A binder for this face of caspase-3, a protease that helps carry out programmed cell death, has to solve two chemical problems at once. One part of the site is an exposed strand edge, whose backbone offers hydrogen bonds to any strand laid alongside it. The other is a greasy patch on nearby helices and a loop, ringed by lysines, which calls for apolar side chains with charge placed only at the rim. The structures and the verdicts below are all computed: each mutant was judged by how confident a structure prediction model was in its interface, and nothing was measured in the laboratory.

Target, caspase-3: SGVDDDMACHKIPVEADFLYAYSTAPGYYSWRNSKDGSWFIQSLCAMLKQYADKLEFMHILTRVNRKVATEFESFSFDATFHAKKQIPCIVSMLTKELYFYHALEVLFQGPHHHHHHH
Starting binder, a 92-residue minibinder: MSRLFRNARIRIIFPRRIGDNEIVQDFDFDSDSDSDSDEEDNERNLLRLARRKLRAYSEQRGLHFSDEEIDEILDDYREPFLLLYRLFRRRR

Folding the sequences together gives this model.
């Protein structure tokens, strides 16, 4: 079993829009490289920088999952910690998509075009 | 296109070390902080807010983080915290 919020999602009042982005599945290690830092943090920052203007937040987090899962593997002289993998976990109770951009508003000038009368 | 402008409470969970209790950070994106302010001043204000929220969390949960522990947590998560803050503010 993990933390209280991990895999057992408590019922939340209708007005509560929570998102939990766990760096790893409950009960598993969250890995870091001594020089480059946390695998999860590196991946999250990279995907936000690359996709915040292009993708909805859950899709960005899914790319973080894929990046962590596919591009990282531990190396250790201790066999207990060698060749280990990591998968982050997204738990969303959001009721709508979460975008960081307003590209269509700027591109189409929607409210401004609306001022043009028929 | 779909847009979400609601105040979502975002909790990103980063264990500080293997075996540590979970550290929960809530992002409050209802702040009316002036986005035209100097970015360095905005980031300093955000970090001050983050420190205040982390201390409140520690008190609420009976964890009693020292100032040094709070500094370590903020140092570990500074980059993603500021990046998310800037992204959420720009999309309000």
């Amino acid at each position: 079993s993990g933390v209280d919020d991990d895999m057992a999602c408590h019922k939340i009042p209708v007005e509560a829009d929570f998102l939990y982005a766990y760096s790893t599945a409950p009960g598993y290690y969250s890995w870091r490289n001594s020089k480059d830092g946390s695998w999860f943090i590196q991946s999250l920052c990279a995907m936000l920088k690359q996709y915040a203007d292009k993708l909805e937040f859950m899709h960005i987090l899914t790319r973080v999952n894929r990046k962590v899962a596919t591009e990282f593997e531990s190396f250790s002289f201790d066999a207990t910690f060698h060749a280990k993998k990591q998968i982050p976990c997204i738990v969303s109770m959001l009721t709508k998509e979460l975008y960081f951009y307003h590209a269509l508003e700027v591109l189409f000038q929607g409210p401004h075009h609306h001022h043009h009368h028929h | 296109m779909s847009r979400l402008f609601r105040n979502a409470r975002i909790r990103i969970i980063f264990p500080r070390r293997i075996g540590d209790n979970e550290i929960v950070q809530d992002f409050d994106f209802d702040s009316d902080s002036d986005s035209d302010s100097d970015e360095e001043d905005n980031e300093r204000n955000l970090l001050r807010l983050a420190r205040r929220k982390l201390r409140a969390y520690s008190e609420q949960r009976g964890l009693h983080f020292s100032d040094e522990e709070i500094d370590e947590i903020l140092d570990d998560y500074r980059e993603p915290f500021l990046l998310l803050y800037r992204l959420f503010r720009r999309r309000r």

In the starting model, the binder's first strand (R9 to I13) paired through its backbone with the target's D17, L19, A21 and S23. Its second helix laid Y77, P80, L83, L84, L87 and F88 over a target surface that included I41, C45, L48 and F100, while E79 formed a salt bridge with the target's K49. L4, in the loop before the first strand, covered the target's K96, E97 and L98. Each mutant below carried several edits on top of the best design so far.

The first mutant carried R11D and I12W on the first strand and R91W near the end of the second helix. Against the target, the R11D/I12W/R91W variant was predicted to perform worse than the best design so far, which stayed as it was. R11 had packed on the target's Y20, I12 on A21, and R91 on Y99, F100 and Y101. The model no longer placed the mutant with confidence, so no new contacts can be read. One plausible factor is the bulk of tryptophan at 12, where isoleucine had faced a small alanine.

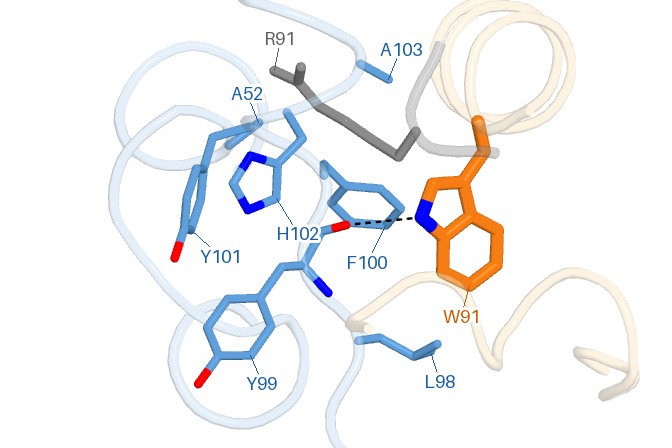
R91W beside the target's Y99, F100 and Y101, with the old side chain in gray, the new one in orange and the target's residues in blue. Each close-up shows one of several predicted models, with close polar atoms joined by dashes; the text follows the consensus of the predictions, so the two can differ.

The next mutant combined E22D on the second strand with L83S and R91G on the second helix. E22D/L83S/R91G had a clearly negative predicted binding outlook, far below the best design so far, and was dropped. E22 had only grazed the target's Y22, but L83 had packed on C45, L48 and K49, and R91 on the aromatic loop. The modelled pose became unreliable. Serine is small and polar, so it probably covered that greasy helix surface poorly.

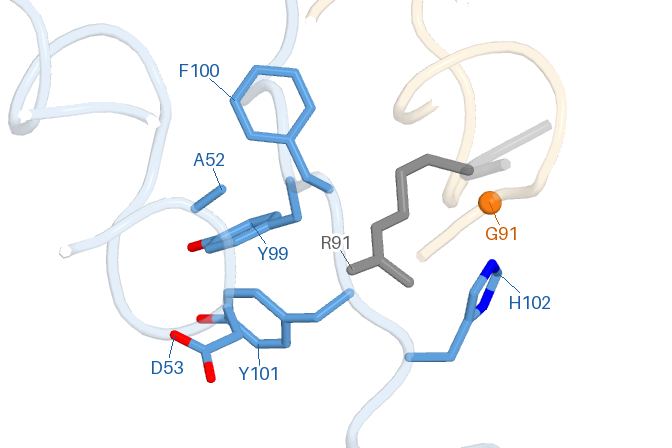
R91G beside the target's Y99, F100 and Y101.

Then came I18N in the loop after the first strand, E22K on the second strand and L84D on the second helix. With I18N/E22K/L84D in place, predicted binding fell a long way, and the mutant was set aside. I18 had packed on the target's Y29, and L84 on L48 and F57; after the edits the complex had no dependable model. A likely contributor is L84D, which put a negative charge where leucine had met two apolar side chains.

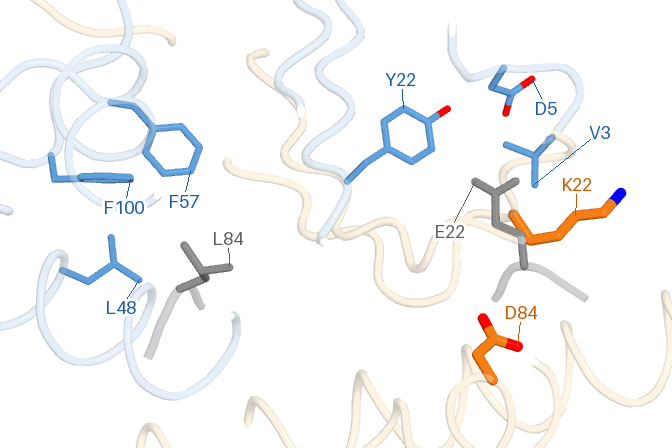
L84D and E22K, laid onto the earlier design's pose, near the target's L48, F57 and Y22.

The following mutant changed two residues of the first loop, R3Y and L4M, and one on the second strand, F29Y. Adding R3Y/L4M/F29Y to the binder was expected to make binding tighter, and this mutant became the best design so far. Residue 3 touched nothing steadily before or after, and M4 made only light contact where L4 had packed. F29 had been idle, whereas Y29 hydrogen-bonded to the backbone of the target's Y99. The added hydroxyl may therefore have helped, though the three edits were not separated.

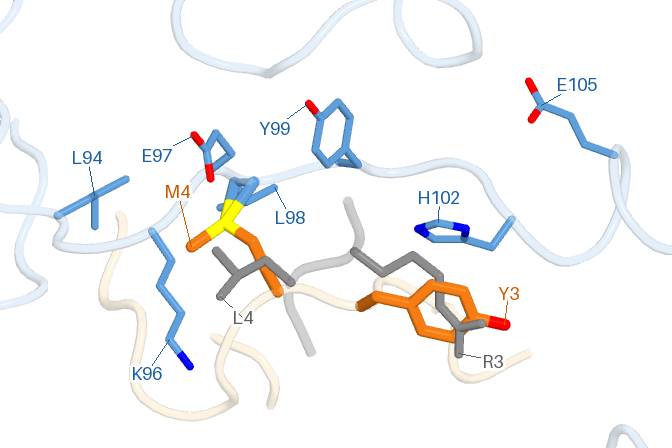
R3Y and L4M near the target's K96, E97, L98 and Y99.

On that design, the next mutant placed S2N and F5Y in the first loop and R16K in the loop after the first strand. Against the target, the S2N/F5Y/R16K variant was predicted to perform worse than the best design so far, which was kept. Y5 still packed on D17 and K96 and gained hydrogen bonds around T95 and K96. N2 and K16 had little to offer, as S2 and R16 had before them. The pose shifted and the binder's I10 lost its packing on L94 and L98, but the contacts do not settle why the prediction dropped.

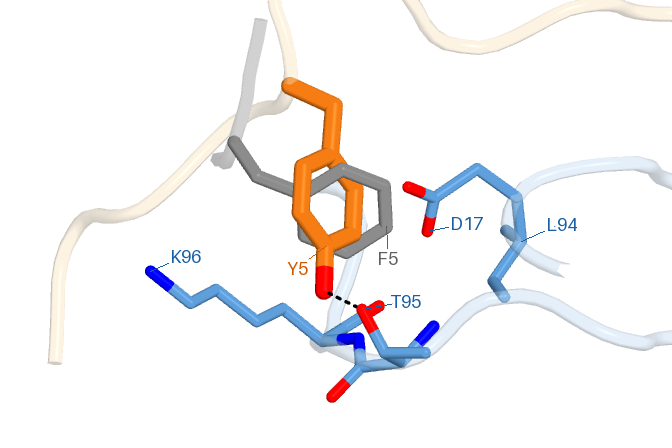
F5Y beside the target's D17, L94, T95 and K96.

Another first-loop mutant carried Y3R, M4L and F5L. Y3R/M4L/F5L had a neutral predicted binding outlook, about level with the best design so far, and was not carried forward. R3 was as free of steady contact as Y3 had been. L4 packed on the target's K96, which M4 had only brushed, while L5 kept K96 but gave up D17 and L94. A small gain at 4 may have offset the smaller reach of leucine at 5.

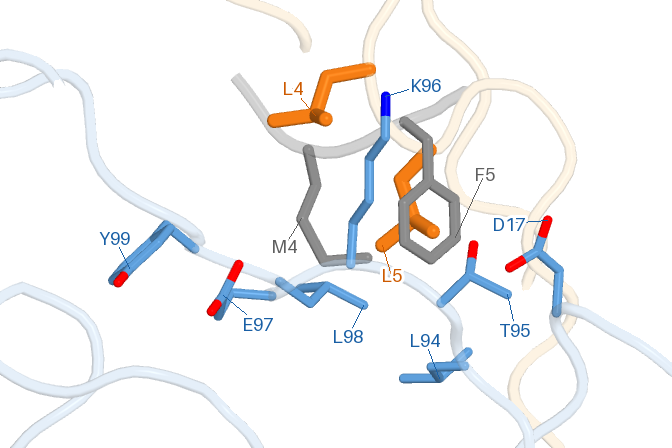
M4L and F5L beside the target's D17, L94 and K96.

The next mutant held N7S in the first loop, R11Q on the first strand and L84Q on the second helix. With N7S/R11Q/L84Q in place, predicted binding fell steeply, so the best design so far remained. N7 had just touched the target's D17, R11 had packed on F18 and Y20 and hydrogen-bonded to Y20, and L84 had packed on L48. No trustworthy pose survived. Glutamine's polar side chain was probably a poor substitute for leucine against L48.

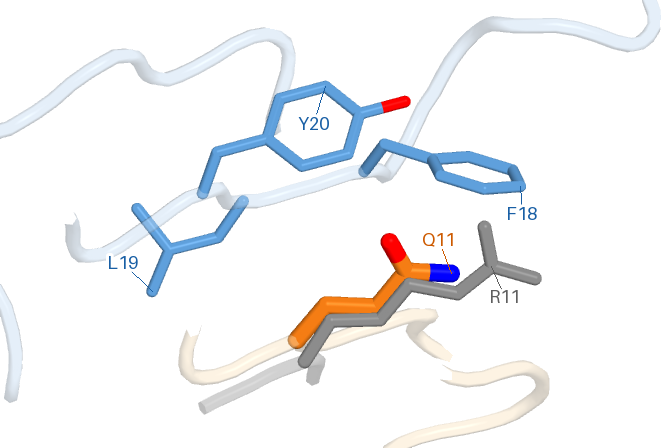
R11Q beside the target's F18, L19 and Y20.

I12A on the first strand came next, with Y77K and F88M on the second helix. Adding I12A/Y77K/F88M to the binder was expected to make binding much weaker, and the mutant was discarded. I12 had packed on the target's L44, Y77 on I41, and F88 on L98 and F100, and the model lost its grip on how the partners fit. Alanine offers far less apolar surface than isoleucine, which may be part of the cause.

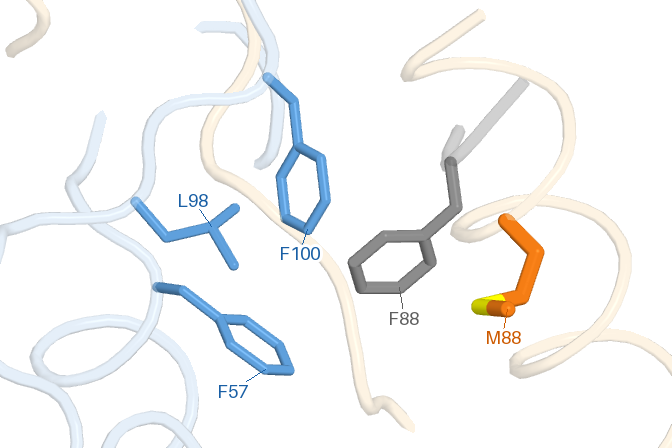
F88M, laid onto the earlier design's pose, near the target's F57, L98 and F100.

The next mutant carried R9D on the first strand and L87F and R91T on the second helix. Against the target, the R9D/L87F/R91T variant was predicted to perform far worse than the best design so far, which stayed in place. R9 had packed on the target's F18 and paired through its backbone with D17 and L19; L87 had packed on L48, A52 and F100; R91 had no steady contact in this design. The pose could not be trusted afterwards. An aspartate at 9 probably sat badly so near the target's own D17, since like charges repel.

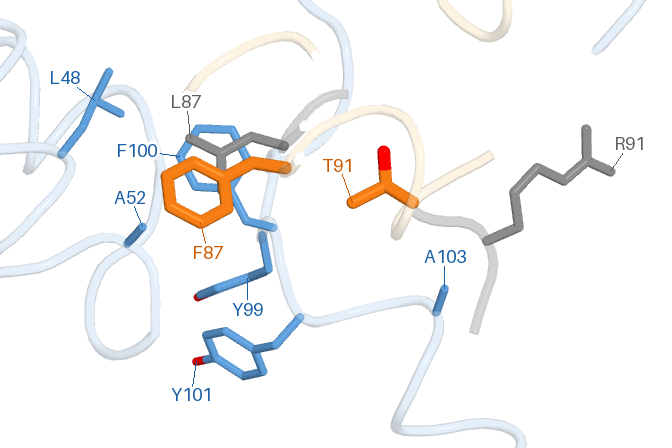
L87F and R91T near the target's L48, A52, Y99 and F100.

Then Y3L in the first loop was joined by D76E and P80F on the second helix. Y3L/D76E/P80F had a positive predicted binding outlook, better than the best design so far, and took its place. L3 still lacked steady contact. E76 formed a salt bridge with the target's R32, where D76 had made none in the previous best, and F80 packed on I41 and L44 where P80 had covered I41 and C45. The larger apolar side chain at 80 may have helped, but the pose also moved and no single edit can claim the gain.

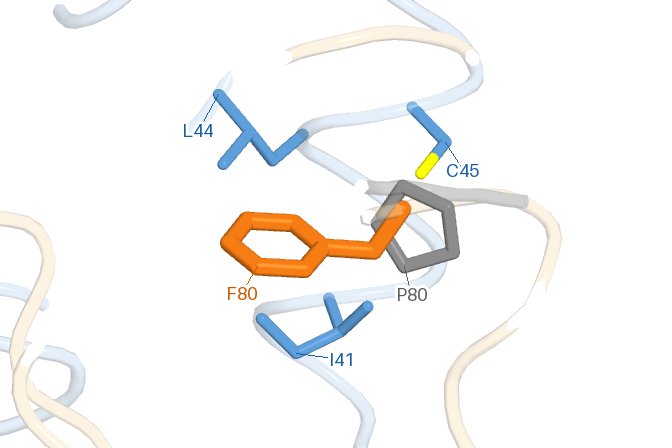
P80F beside the target's I41, L44 and C45.

From this new best, a mutant took R6K in the first loop, I10L on the first strand and L83F on the second helix. With R6K/I10L/L83F in place, predicted binding fell far, and the edits were not kept. R6 had packed on the target's I12 and V14 and hydrogen-bonded to the backbone of P13, V14 and A16; I10 had packed on L19 and L98, and L83 on C45, L48 and K49. The model gave no firm placement. Lysine has fewer N–H groups than arginine, so it may not have replaced all of R6's hydrogen bonds.

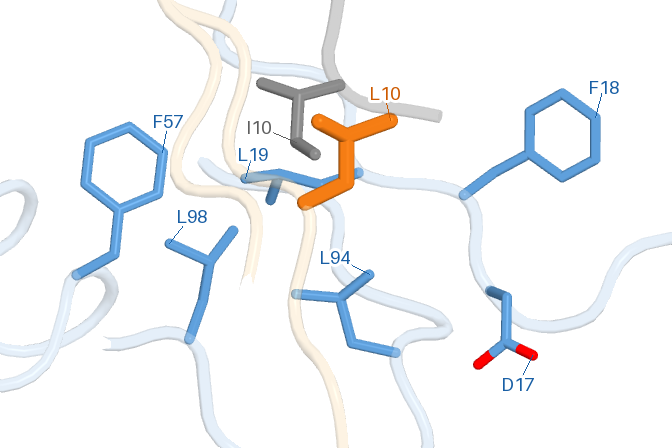
I10L, laid onto the earlier design's pose, near the target's L19, F57, L94 and L98.

The next mutant combined R6P in the first loop, R9H on the first strand and L83G on the second helix. Adding R6P/R9H/L83G to the binder was expected to make binding much weaker, so the best design so far stood. The same R6 and L83 contacts were at stake, along with R9's packing on the target's F18, and again the pose dissolved. Glycine has no side chain to cover C45 and L48, a likely part of the loss.

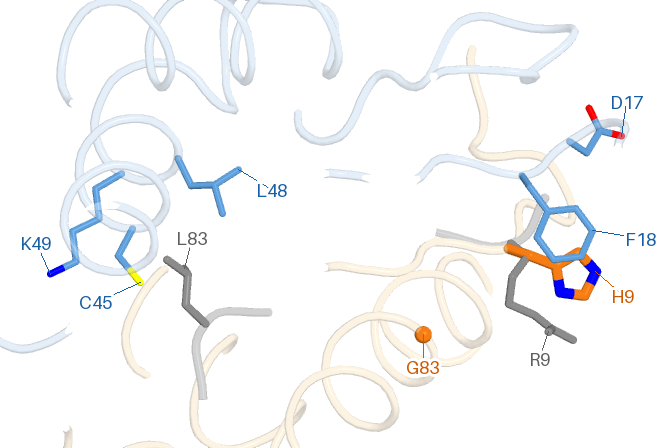
R9H and L83G near the target's D17, F18, C45, L48 and K49.

R6L in the first loop, R11K on the first strand and E79M on the second helix followed. Against the target, the R6L/R11K/E79M variant was predicted to perform far worse than the best design so far, and was abandoned. Besides R6's contacts, it put at risk R11's packing on the target's Y20 and E79's salt bridge with K49. The model became unsure of the complex. Methionine carries no charge, so it could not have kept that salt bridge.

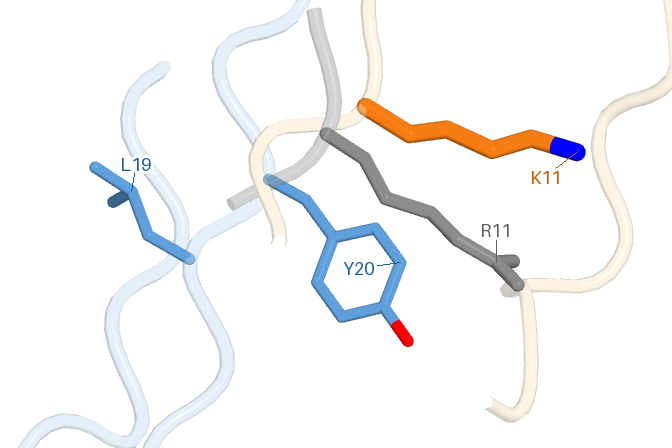
R11K beside the target's L19 and Y20.

Three second-helix edits came next: F80M, L83I and L87N. F80M/L83I/L87N had a strongly negative predicted binding outlook and did not displace the best design so far. Here the contacts could be read. M80 packed on the target's I41 and C45, I83 kept all of L83's partners, and N87 held F100 but lost L48 and A52. Polar asparagine in an apolar setting is a reasonable suspect, though the edits were not tested apart.

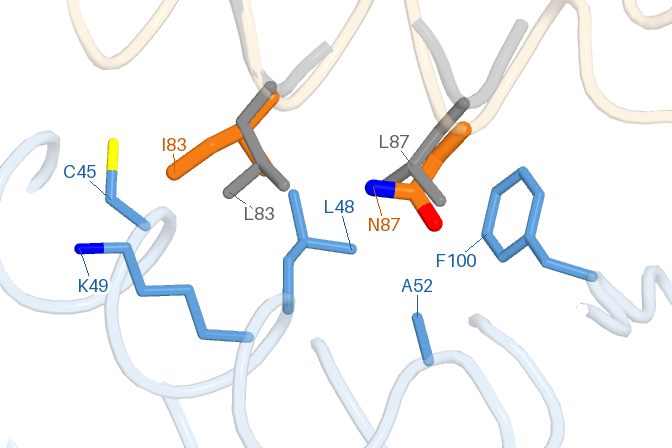
L83I and L87N near the target's C45, L48, K49, A52 and F100.

The next mutant carried I18N in the loop after the first strand, L63I in a later loop and Y77N on the second helix. With I18N/L63I/Y77N in place, predicted binding rose, making this the best design so far. I18 had packed on the target's Y29 and W31, and N18 touched nothing steadily; residue 63 was away from the target throughout; N77 only skimmed I41, where Y77 had packed. The pose shifted, and the binder's I10 reached F57, its I12 reached L44 and its Y29 packed on the target's Y99. Those apolar gains may have outweighed the local losses.

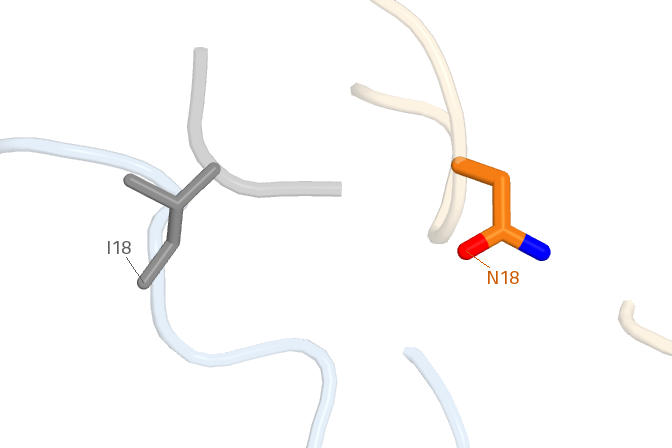
I18N, with the old binder laid onto the new pose and no target residue close enough to be drawn.

On this design, a mutant took M1N at the start of the chain, Y29L on the second strand and R91Q on the second helix. Adding M1N/Y29L/R91Q to the binder was expected to make binding weaker, and the best design so far was kept. Residue 1 stayed clear of the target. L29 held L98 but lost Y99, including the hydrogen bond to its backbone, while Q91 exchanged packing on H102 for contact with F100. Leucine has no hydroxyl to make Y29's hydrogen bond, which may have cost something.

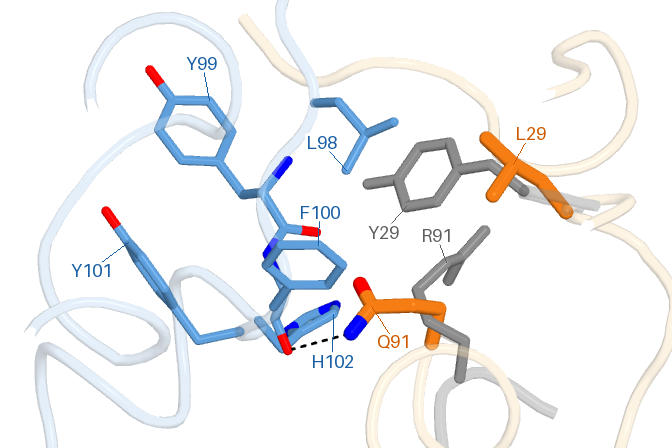
Y29L and R91Q near the target's L98, Y99, F100 and H102.

The following mutant kept M1N and R91Q but paired them with F5L in the first loop. Against the target, the M1N/F5L/R91Q variant was predicted to perform worse than the best design so far, which was retained. F5 had packed on T95, K96, E97 and L98, whereas L5 met L98 and F100. Q91 again hydrogen-bonded to the backbone of F100, and N1 brushed K96. The binder's Y29, though unedited, lost its contacts with L98 and Y99, which may matter more than any single swap.

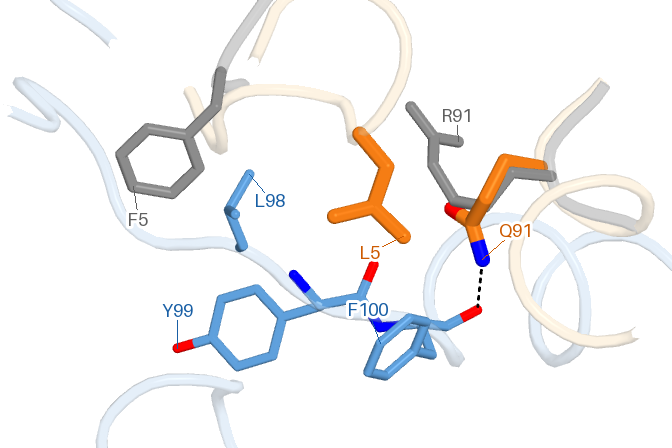
F5L and R91Q near the target's L98, Y99 and F100, with the old binder laid onto the new pose.

Another mutant joined M1N to N7D in the first loop and R92Q at the end of the chain. M1N/N7D/R92Q had a strongly negative predicted binding outlook, far below the best design so far, and was not adopted. N1 touched nothing steadily, D7 still just met the target's D17, and Q92 grazed F108. The pose shifted and Y29 again lost L98 and Y99. Two aspartates facing each other at 7 and D17 would tend to repel, a possible contributor.

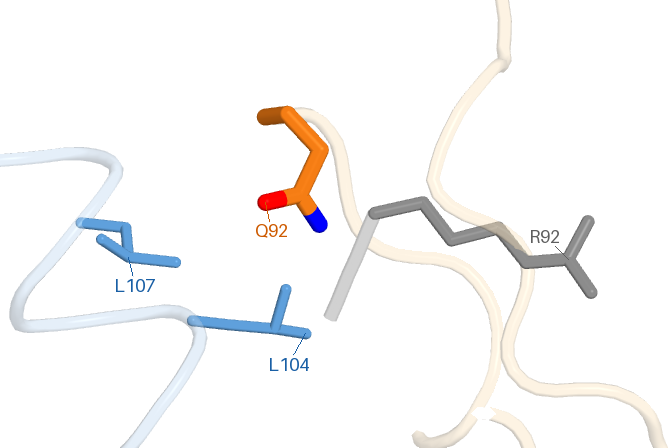
R92Q near the target's L104 and L107, with the old binder laid onto the new pose.

The overall best was therefore the I18N/L63I/Y77N mutant, which also carried the edits kept before it. It was predicted to bind far better than the starting design.

Final binder: MSLMFRNARIRIIFPRRNGDNEIVQDFDYDSDSDSDSDEEDNERNLLRLARRKLRAYSEQRGIHFSDEEIDEILDENREFFLLLYRLFRRRR

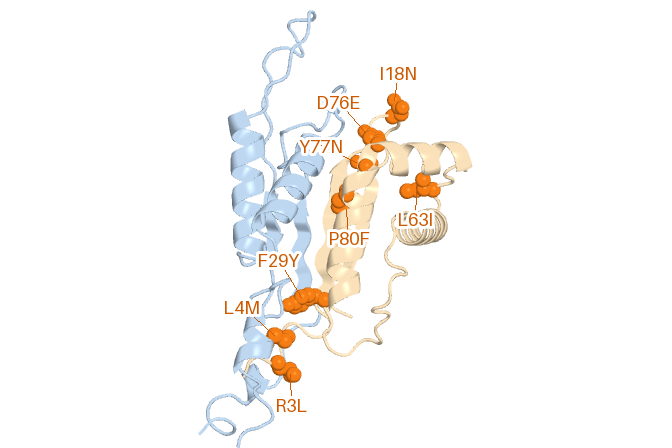
The whole final complex, with the target in pale blue, the binder in pale orange and the side chains that differ from the start shown as orange spheres.

What does this target want from a binder? The predictions favor a first strand paired with the target's D17-to-S23 edge, with isoleucines at 10 and 12 reaching apolar residues such as F57 and L44. They favor keeping arginine at 9 and 11, since every substitute tried there came in a mutant that fell. On the second helix they favor leucine at 83, 84 and 87 and phenylalanine at 80 and 88, with E79 facing K49 at the rim. Tyrosine at 29 suits the loop around L98 and Y99, and phenylalanine at 5 looks safer than tyrosine or leucine. Positions 3, 18 and 63 seem freer: each changed in a mutant that improved, without making steady contact afterwards. Position 77 accepted asparagine in such a mutant, although lysine appeared in one that fell. The predictions advise against polar or charged side chains at 84 and 87, loss of bulk at 83, and acids near D17. Because the edits always came in groups, these are leanings to test one at a time, not settled rules.